Side-chain replacements in a nanobody against an Oribacterium HPr domain

The target was an HPr domain-containing protein from Oribacterium sp. oral taxon 078.

Target sequence: MFSEKASGGTKMSTLNVMIPSAAGADDFVKKASGLPFDINLSAGSRVVDAKSILGILYLGVGKILQLTAASEELPYMKNTFSDYLV

Starting nanobody, numbered sequentially along the chain: EVQLVESGGGLVQPGGSLRLSCTTSTSLFSIDRVGWYRQAPGKQRELVASISRDGGTTYADSMKGRFTISRDNARNTVFLEMNNLTTEDTAVYYCNALIRVGPTEFWEYWGQGTQVTVSS

Structure prediction before any mutation:
């Protein structure tokens, strides 16, 4: 196949993560900022770039967030953010 | 499948304004989130703003106060109003749509992009 081309669609996957503190948020953002692909965090309808410390603090620490990127990156996401997976 | 068409890009002088549009081939009520991204030459693509099905909005910090995302459900169109533009805002702007297809899965669709050039 190939391509699915999906004509236009790419499959995206989410992971549940929890960032326990503001210090954890700093570490999380450093890891996210090193990635070469789009990656977002969300809480309900609020979405921020996972590479933005101010965005993450806006969503809040200490609660379950959804981390989203292309499904093909899922193994890399799991490895990179292993300390935060829930 | 969803098709997205951006329009409204162009050349503008610093301090100027533009309004980008993203028209979707399906109802905005069936789309969980529409986002605007941009990519300048040599840079990674970055999220600019997003708007959810229920109207909740978020913005990247660097766009705070200058950009506004909104939606017109009757016309299946999402807008990005960009004010006080600088040369740093020069990029191709893309809209995208996420549609949930499972508890942890979405399909993501992209438009082809519209060029914004801020230059004197």
């Amino acid at each position: 196949m190939f391509s699915e081309k999906a004509s236009g669609g790419t499959k995206m996957s989410t992971l549940n993560v929890m960032i326990p503190s503001a210090a954890g948020a700093d570490d999380f953002v450093k890891k996210a900022s090193g990635l070469p692909f789009d990656i977002n965090l969300s809480a309900g309808s609020r979405v921020v770039d996972a590479k933005s410390i101010l965005g993450i603090l806006y969503l809040g620490v200490g609660k379950i967030l959804q981390l989203t990127a292309a499904s093909e990156e899922l193994p890399y996401m799991k490895n990179t953010f292993s300390d935060y997976l829930v | 499948e969803v098709q997205l068409v951006e329009s409204g890009g162009g050349l503008v002088q610093p301090g100027g304004s533009l309004r980008l549009s993203c028209t979707t081939s399906t109802s905005l009520f069936s789309i969980d989130r529409v986002g605007w991204y941009r990519q300048a030459p040599g840079k990674q693509r970055e999220l600019v703003a997003s708007i959810s099905r229920d109207g909740g909005t978020t913005y990247a910090d660097s766009m705070k106060g200058r950009f506004t995302i909104s939606r017109d459900n009757a016309r299946n169109t999402v807008f990005l109003e960009m004010n006080n533009l600088t040369t740093e805002d020069t990029a191709v702007y893309y809209c995208n749509a996420l549609i949930r297809v499972g508890p942890t899965e979405f399909w993501e669709y992209w438009g082809q992009g519209t060029q914004v050039t801020v230059s004197s």

Nothing here rests on a binding measurement, as all structures and outcomes are computed predictions.

The first step, R33I, replaced a CDR1 arginine of the binder that rested against target Val47. It was predicted to be very harmful, and the starting design remained the parent. No reliable binding pose emerged. Isoleucine might seem a natural partner for valine, but the position may need a polar group or less bulk near the backbone.

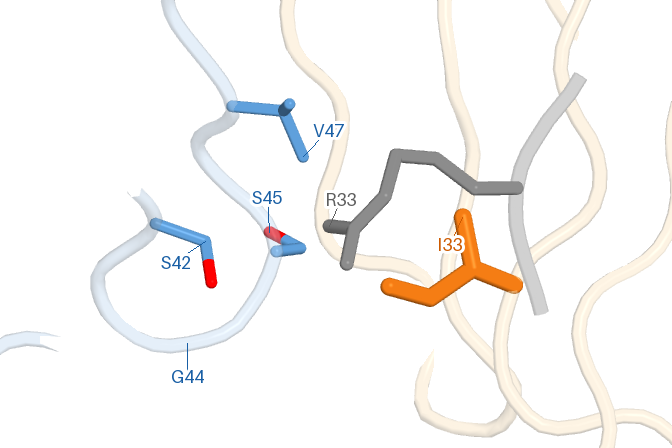
R33I near target Ser45 and Val47, with the old side chain gray, the new one orange and target residues blue. Each close-up shows one of several predicted models, with close polar atoms joined by dashes; a bond that most other predictions lack is treated as absent in the text.

R33H exchanged the same arginine beside target Val47 for histidine. This was predicted to be harmless, though it offered no clear gain and was not kept. His33 lay against target Ser45 and Val47, suggesting that arginine's length and full charge were dispensable.

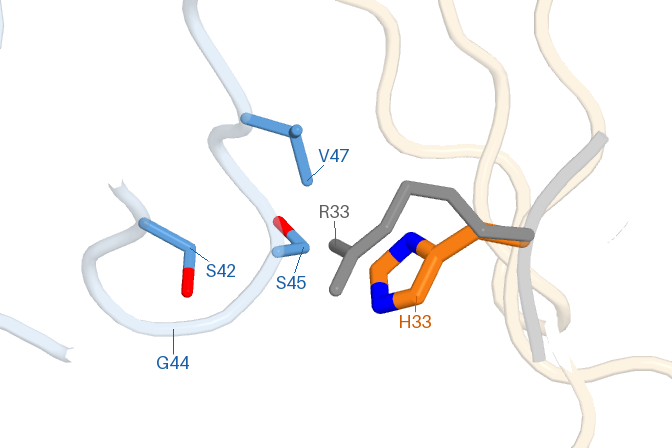
R33H with target Ser42, Gly44, Ser45 and Val47.

R33V+W107L combined a change at that position with replacement of the CDR3 tryptophan, which covered target Gly9, Thr10 and Lys11. The pair was predicted to be severely harmful and was discarded. The complex could not be modelled with confidence. Valine shares isoleucine's branched, nonpolar character, and leucine lacks tryptophan's broad face, so either could have been responsible.

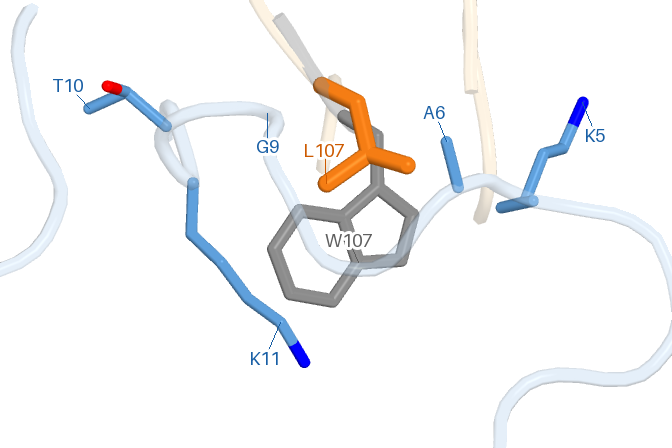
W107L with target Gly9, Thr10 and Lys11.

W107H altered only the tryptophan lying over target Gly9 to Lys11. Even alone, this replacement was predicted to be very harmful, leaving no dependable pose, and the parent stood. Aromatic character was apparently not enough: the large indole ring probably covers this stretch of chain in a way that smaller side chains cannot.

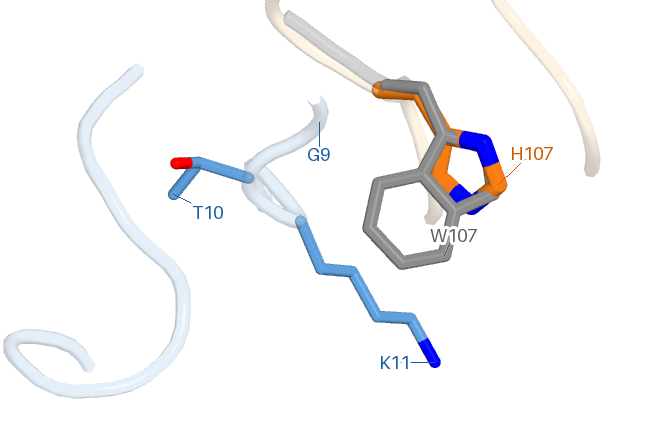
W107H, overlaid on the parent's pose, with target Gly9, Thr10 and Lys11.

In R33T+F106G, the arginine on target Val47 changed together with a CDR3 phenylalanine that leaned on target Thr14 and made a backbone hydrogen bond with target Met12. The combination was predicted to be helpful and became the parent. Thr33 only grazed Val47, while Gly106 kept the backbone bond. Binder Leu98 now met Met12, and binder Arg100 formed a hydrogen bond to Thr14. Removing the ring may have let these neighbors approach, although neither replacement was tested alone.

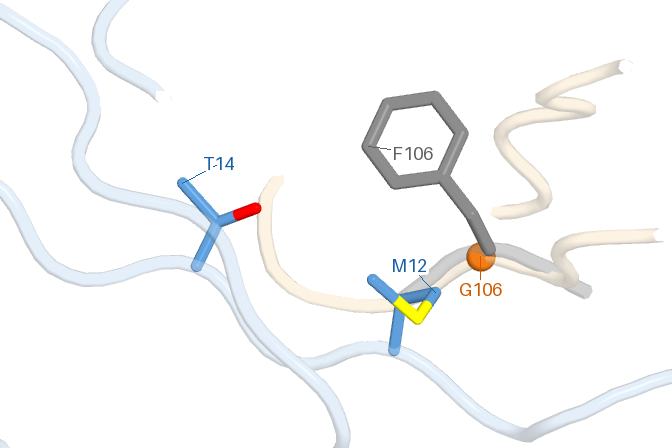
F106G with target Met12 and Thr14.

G56E+T104S changed a CDR2 glycine in faint contact with target Arg46 and a CDR3 threonine whose backbone bonded to that of target Thr14. This step was predicted to be helpful, and both replacements were carried forward. Glu56 lay against target Ser45 and formed a salt bridge with Arg46, while Ser104 preserved the backbone bond. The new charge pair is a plausible explanation, but serine's share could not be separated.

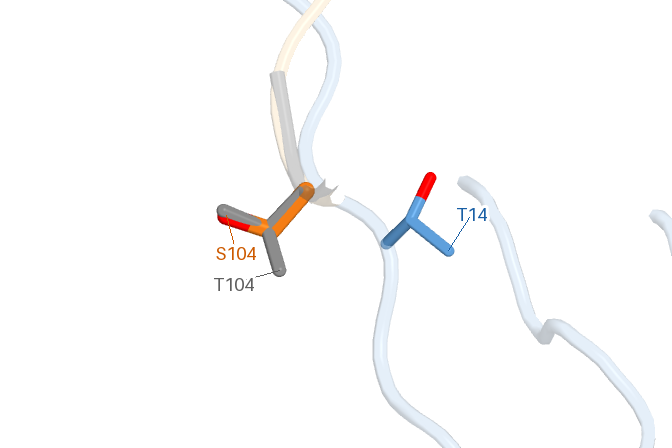
T104S with target Thr14.

R100T+E105R altered two charged CDR3 residues. In this parent, Arg100 just brushed target Thr14, Ser42 and Thr68, and Glu105 was only loosely in touch with target Lys11 and Met12. The result was predicted to be highly harmful, and the pair was dropped. No credible pose was found, which such light contacts do not readily explain. Arg105 may have been repelled by Lys11, a salt-bridge partner of Glu105 in the starting design.

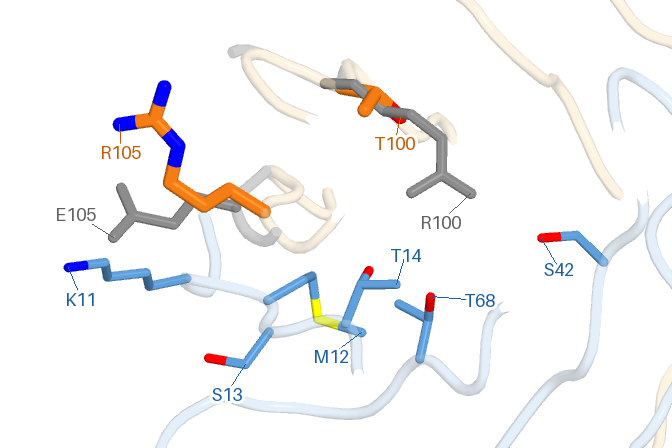
R100T+E105R, overlaid on the parent's pose, with target Lys11 to Thr14, Ser42 and Thr68.

S50M+S52Y enlarged two CDR2 serines: Ser50 was hydrogen-bonded to the backbone of target Val47, and Ser52 sat against target Ser45. Together the replacements were predicted to be very harmful and were not retained. The binder had no well-defined placement. Methionine cannot reproduce the hydroxyl's bond, and either larger side chain could have crowded the target's strand.

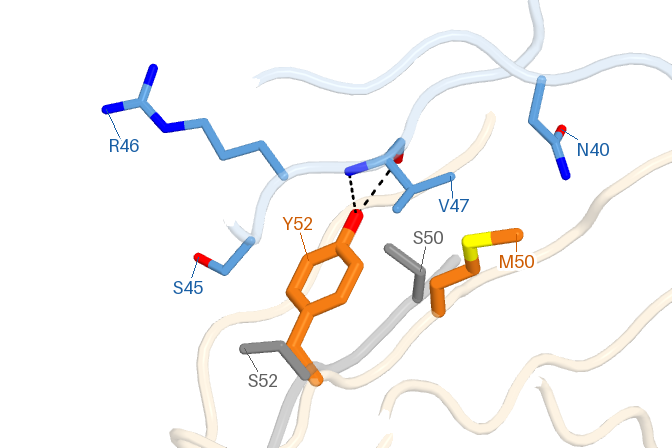
S50M+S52Y with target Asn40, Ser45, Arg46 and Val47.

S52R changed just the serine next to target Ser45. It was predicted to be strongly harmful, again without a trustworthy pose, so serine stayed. Like tyrosine, arginine was probably too large for this spot, and it would also bring positive charge near target Arg46.

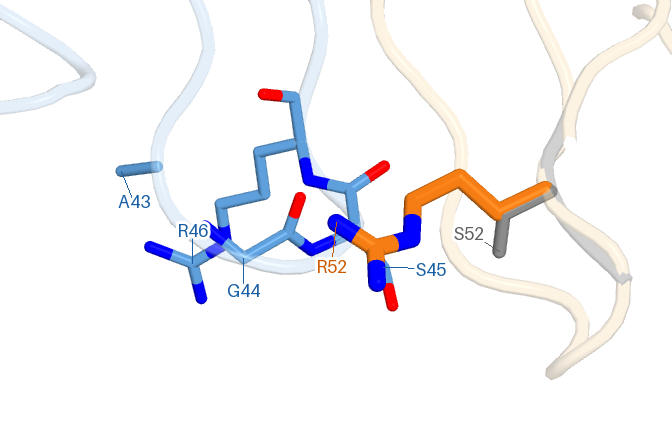
S52R, overlaid on the parent's pose, with target Ala43 to Arg46.

E56D+T58I shortened the glutamate paired with target Arg46 and replaced a CDR2 threonine that lay along target Arg46, Val47 and Val48 and hydrogen-bonded to the Val47 backbone. Conservative as they looked, the replacements were predicted to be very harmful, and the parent was unchanged. No convincing complex resulted. Aspartate may have fallen short of Arg46, or the loss of threonine's hydroxyl may have mattered more.

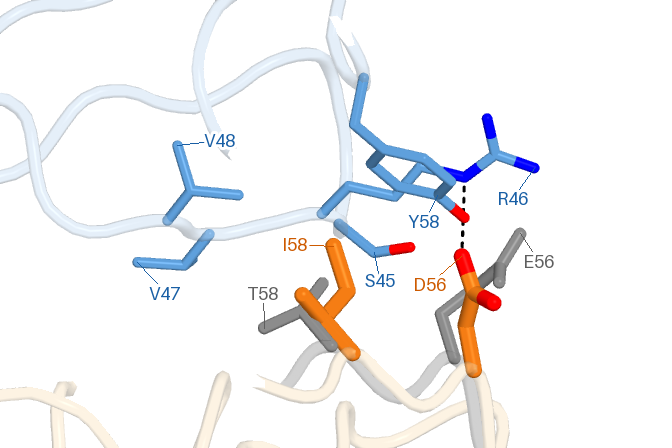
E56D+T58I with target Ser45 to Val48 and Tyr58.

E108M replaced a CDR3 glutamate that made a backbone hydrogen bond with target Thr10 and rested its side chain on target Met12. The step was predicted to be helpful, giving a new parent. Met108 kept both interactions. Elsewhere, binder Ser52 gained a hydrogen bond to the backbone of target Ser45, and binder Thr58 lost touch with target Val48. A flexible, nonpolar side chain probably suits Met12 better than a carboxylate, which is costly to shield from water.

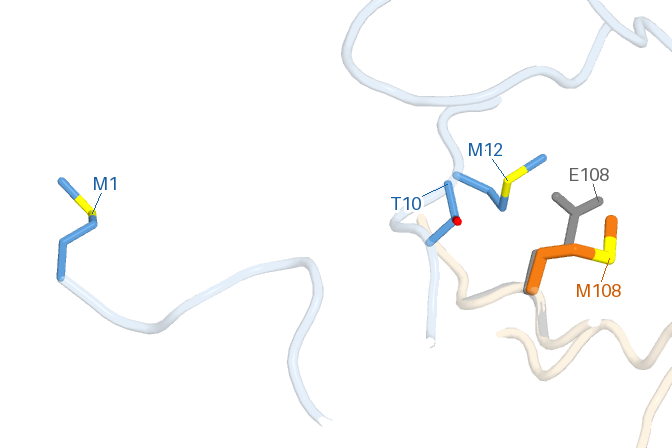
E108M with target Met1, Thr10 and Met12.

E105R+Y109R placed two arginines in CDR3, where Glu105 now formed a salt bridge with target Lys11 and Tyr109 lay on target Gly9. This variant was predicted to be severely harmful and was set aside. Its pose was unreliable. As in the earlier step containing E105R, repulsion from Lys11 was a likely factor, though losing the tyrosine ring could also have contributed.

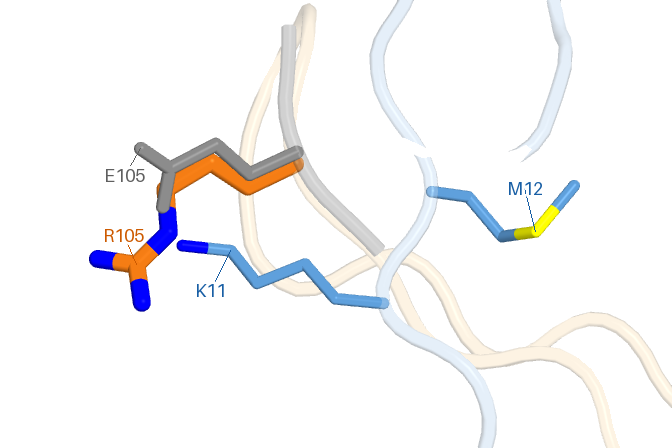
E105R, overlaid on the parent's pose, with target Lys11 and Met12.

T33P+Y109P substituted prolines for the threonine that skimmed target Val47 and the tyrosine on target Gly9. The prolines were predicted to be very harmful, and neither was kept. Pro33 did contact target Ser45 and Val47, but Pro109 hardly reached Gly8 and Gly9, and the binder shifted. In its framework, Tyr37 lost a hydrogen bond to target Asn40, and Leu47 lost its packing and backbone bond with target Asp49. Proline's backbone constraints may have disturbed either loop.

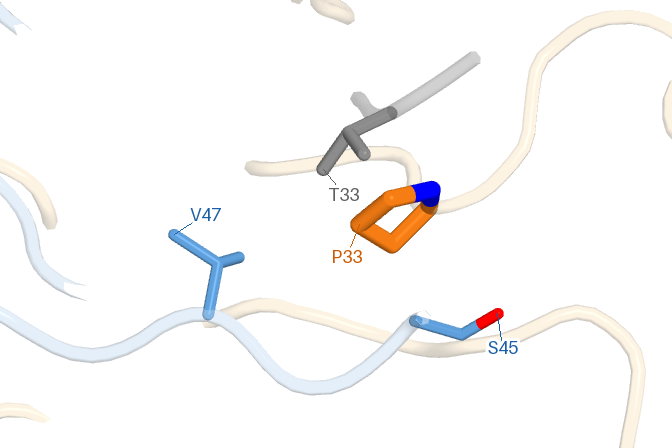
T33P with target Ser45 and Val47.

E56G+R100Y removed the glutamate that lay against target Ser45 and bridged to Arg46, along with the arginine hydrogen-bonded to target Thr14. The step was predicted to be highly harmful and was not adopted. Gly56 and Tyr100 made only glancing contact with Ser45 and Thr14, respectively. Binder Ser52 also lost its bond to Ser45, and binder Leu47 its packing on target Asp49. Giving up polar interactions in two loops at once probably loosened the fit.

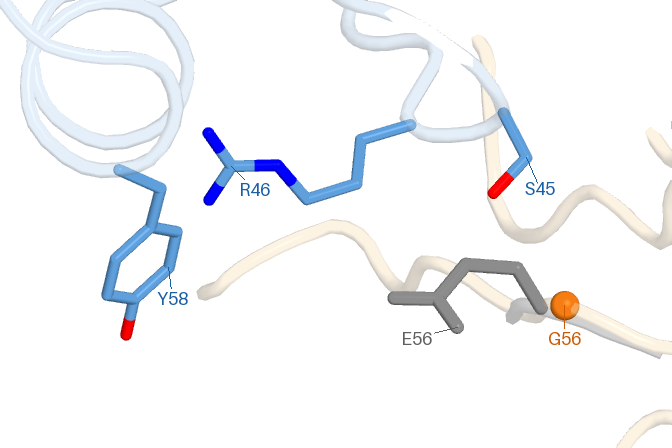
E56G with target Ser45, Arg46 and Tyr58.

E56Q+Y109R neutralized the glutamate paired with target Arg46 and replaced the tyrosine over target Gly9. These replacements were predicted to be very harmful, so the parent was retained. No secure pose was obtained. Glutamine has glutamate's reach but cannot form a salt bridge. Y109R had also appeared in an earlier harmful pair, however, so the cause remained ambiguous.

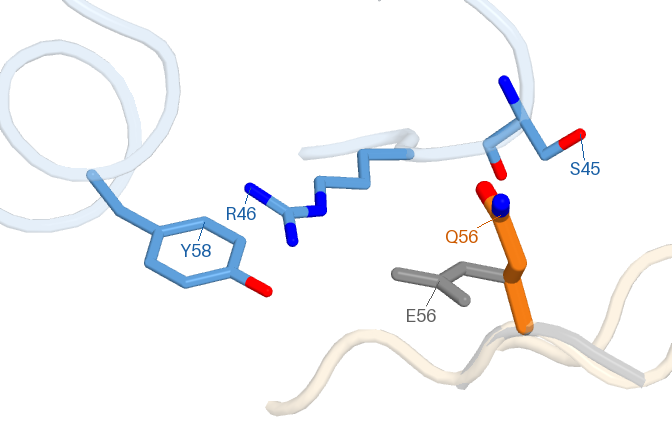
E56Q, overlaid on the parent's pose, with target Ser45, Arg46 and Tyr58.

S50G stripped the side chain from a CDR2 serine that by now scarcely touched target Val47. This small deletion was predicted to be strongly harmful and was rejected. Gly50 had no lasting target contact, and binder Ser52 lost its bond to the backbone of target Ser45. Ser50 may help hold CDR2 in shape, a role that its direct contacts would understate.

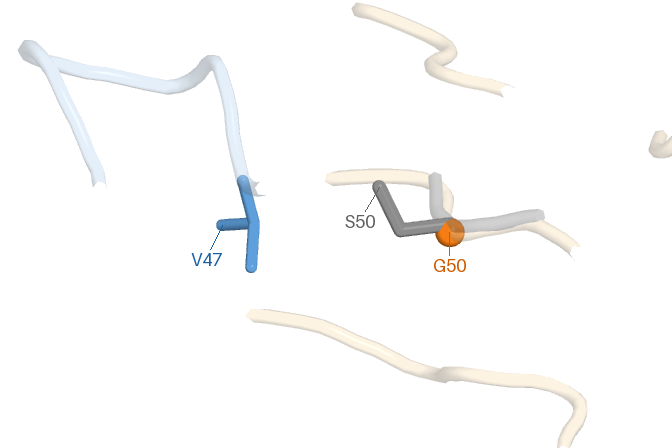
S50G with target Val47.

The best design overall carried R33T+G56E+T104S+F106G+E108M. It was predicted to be a large improvement on the start, with a confidently modelled interface.

Final nanobody: EVQLVESGGGLVQPGGSLRLSCTTSTSLFSIDTVGWYRQAPGKQRELVASISRDGETTYADSMKGRFTISRDNARNTVFLEMNNLTTEDTAVYYCNALIRVGPSEGWMYWGQGTQVTVSS

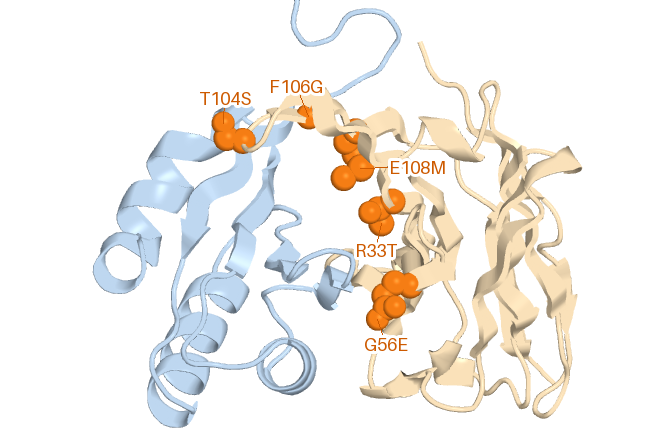
The final complex, with the target pale blue, the binder pale orange and side chains that differ from the start as orange spheres.

The predictions favored a binder that engaged two strands of the target. Along target Thr10 to Thr14, CDR3 positions 104, 106 and 108 supplied backbone hydrogen bonds, with small residues accepted at the first two and methionine preferred to glutamate at the third. Around them, the favored design had the broad ring of Trp107, Tyr109 on target Gly9, nonpolar Leu98 on Met12, acidic Glu105 opposite Lys11 and Arg100 bonding to Thr14.

Along target Ser45 to Val47, the predictions favored small hydroxyl side chains at binder positions 50, 52 and 58, and glutamate at 56 facing Arg46. Binder framework residues Tyr37, Gln44, Arg45 and Leu47 also carried the interface, meeting target Asn40, Lys51, Asp38 and Asp49, respectively, but were never varied.

The clearest things to avoid were a smaller ring at binder position 107, isoleucine at 33, arginine at 52 and glycine at 50. The predictions also disfavored arginine at 105 or 109, loss of the glutamate at 56 and prolines at 33 and 109, although that evidence came only from paired replacements.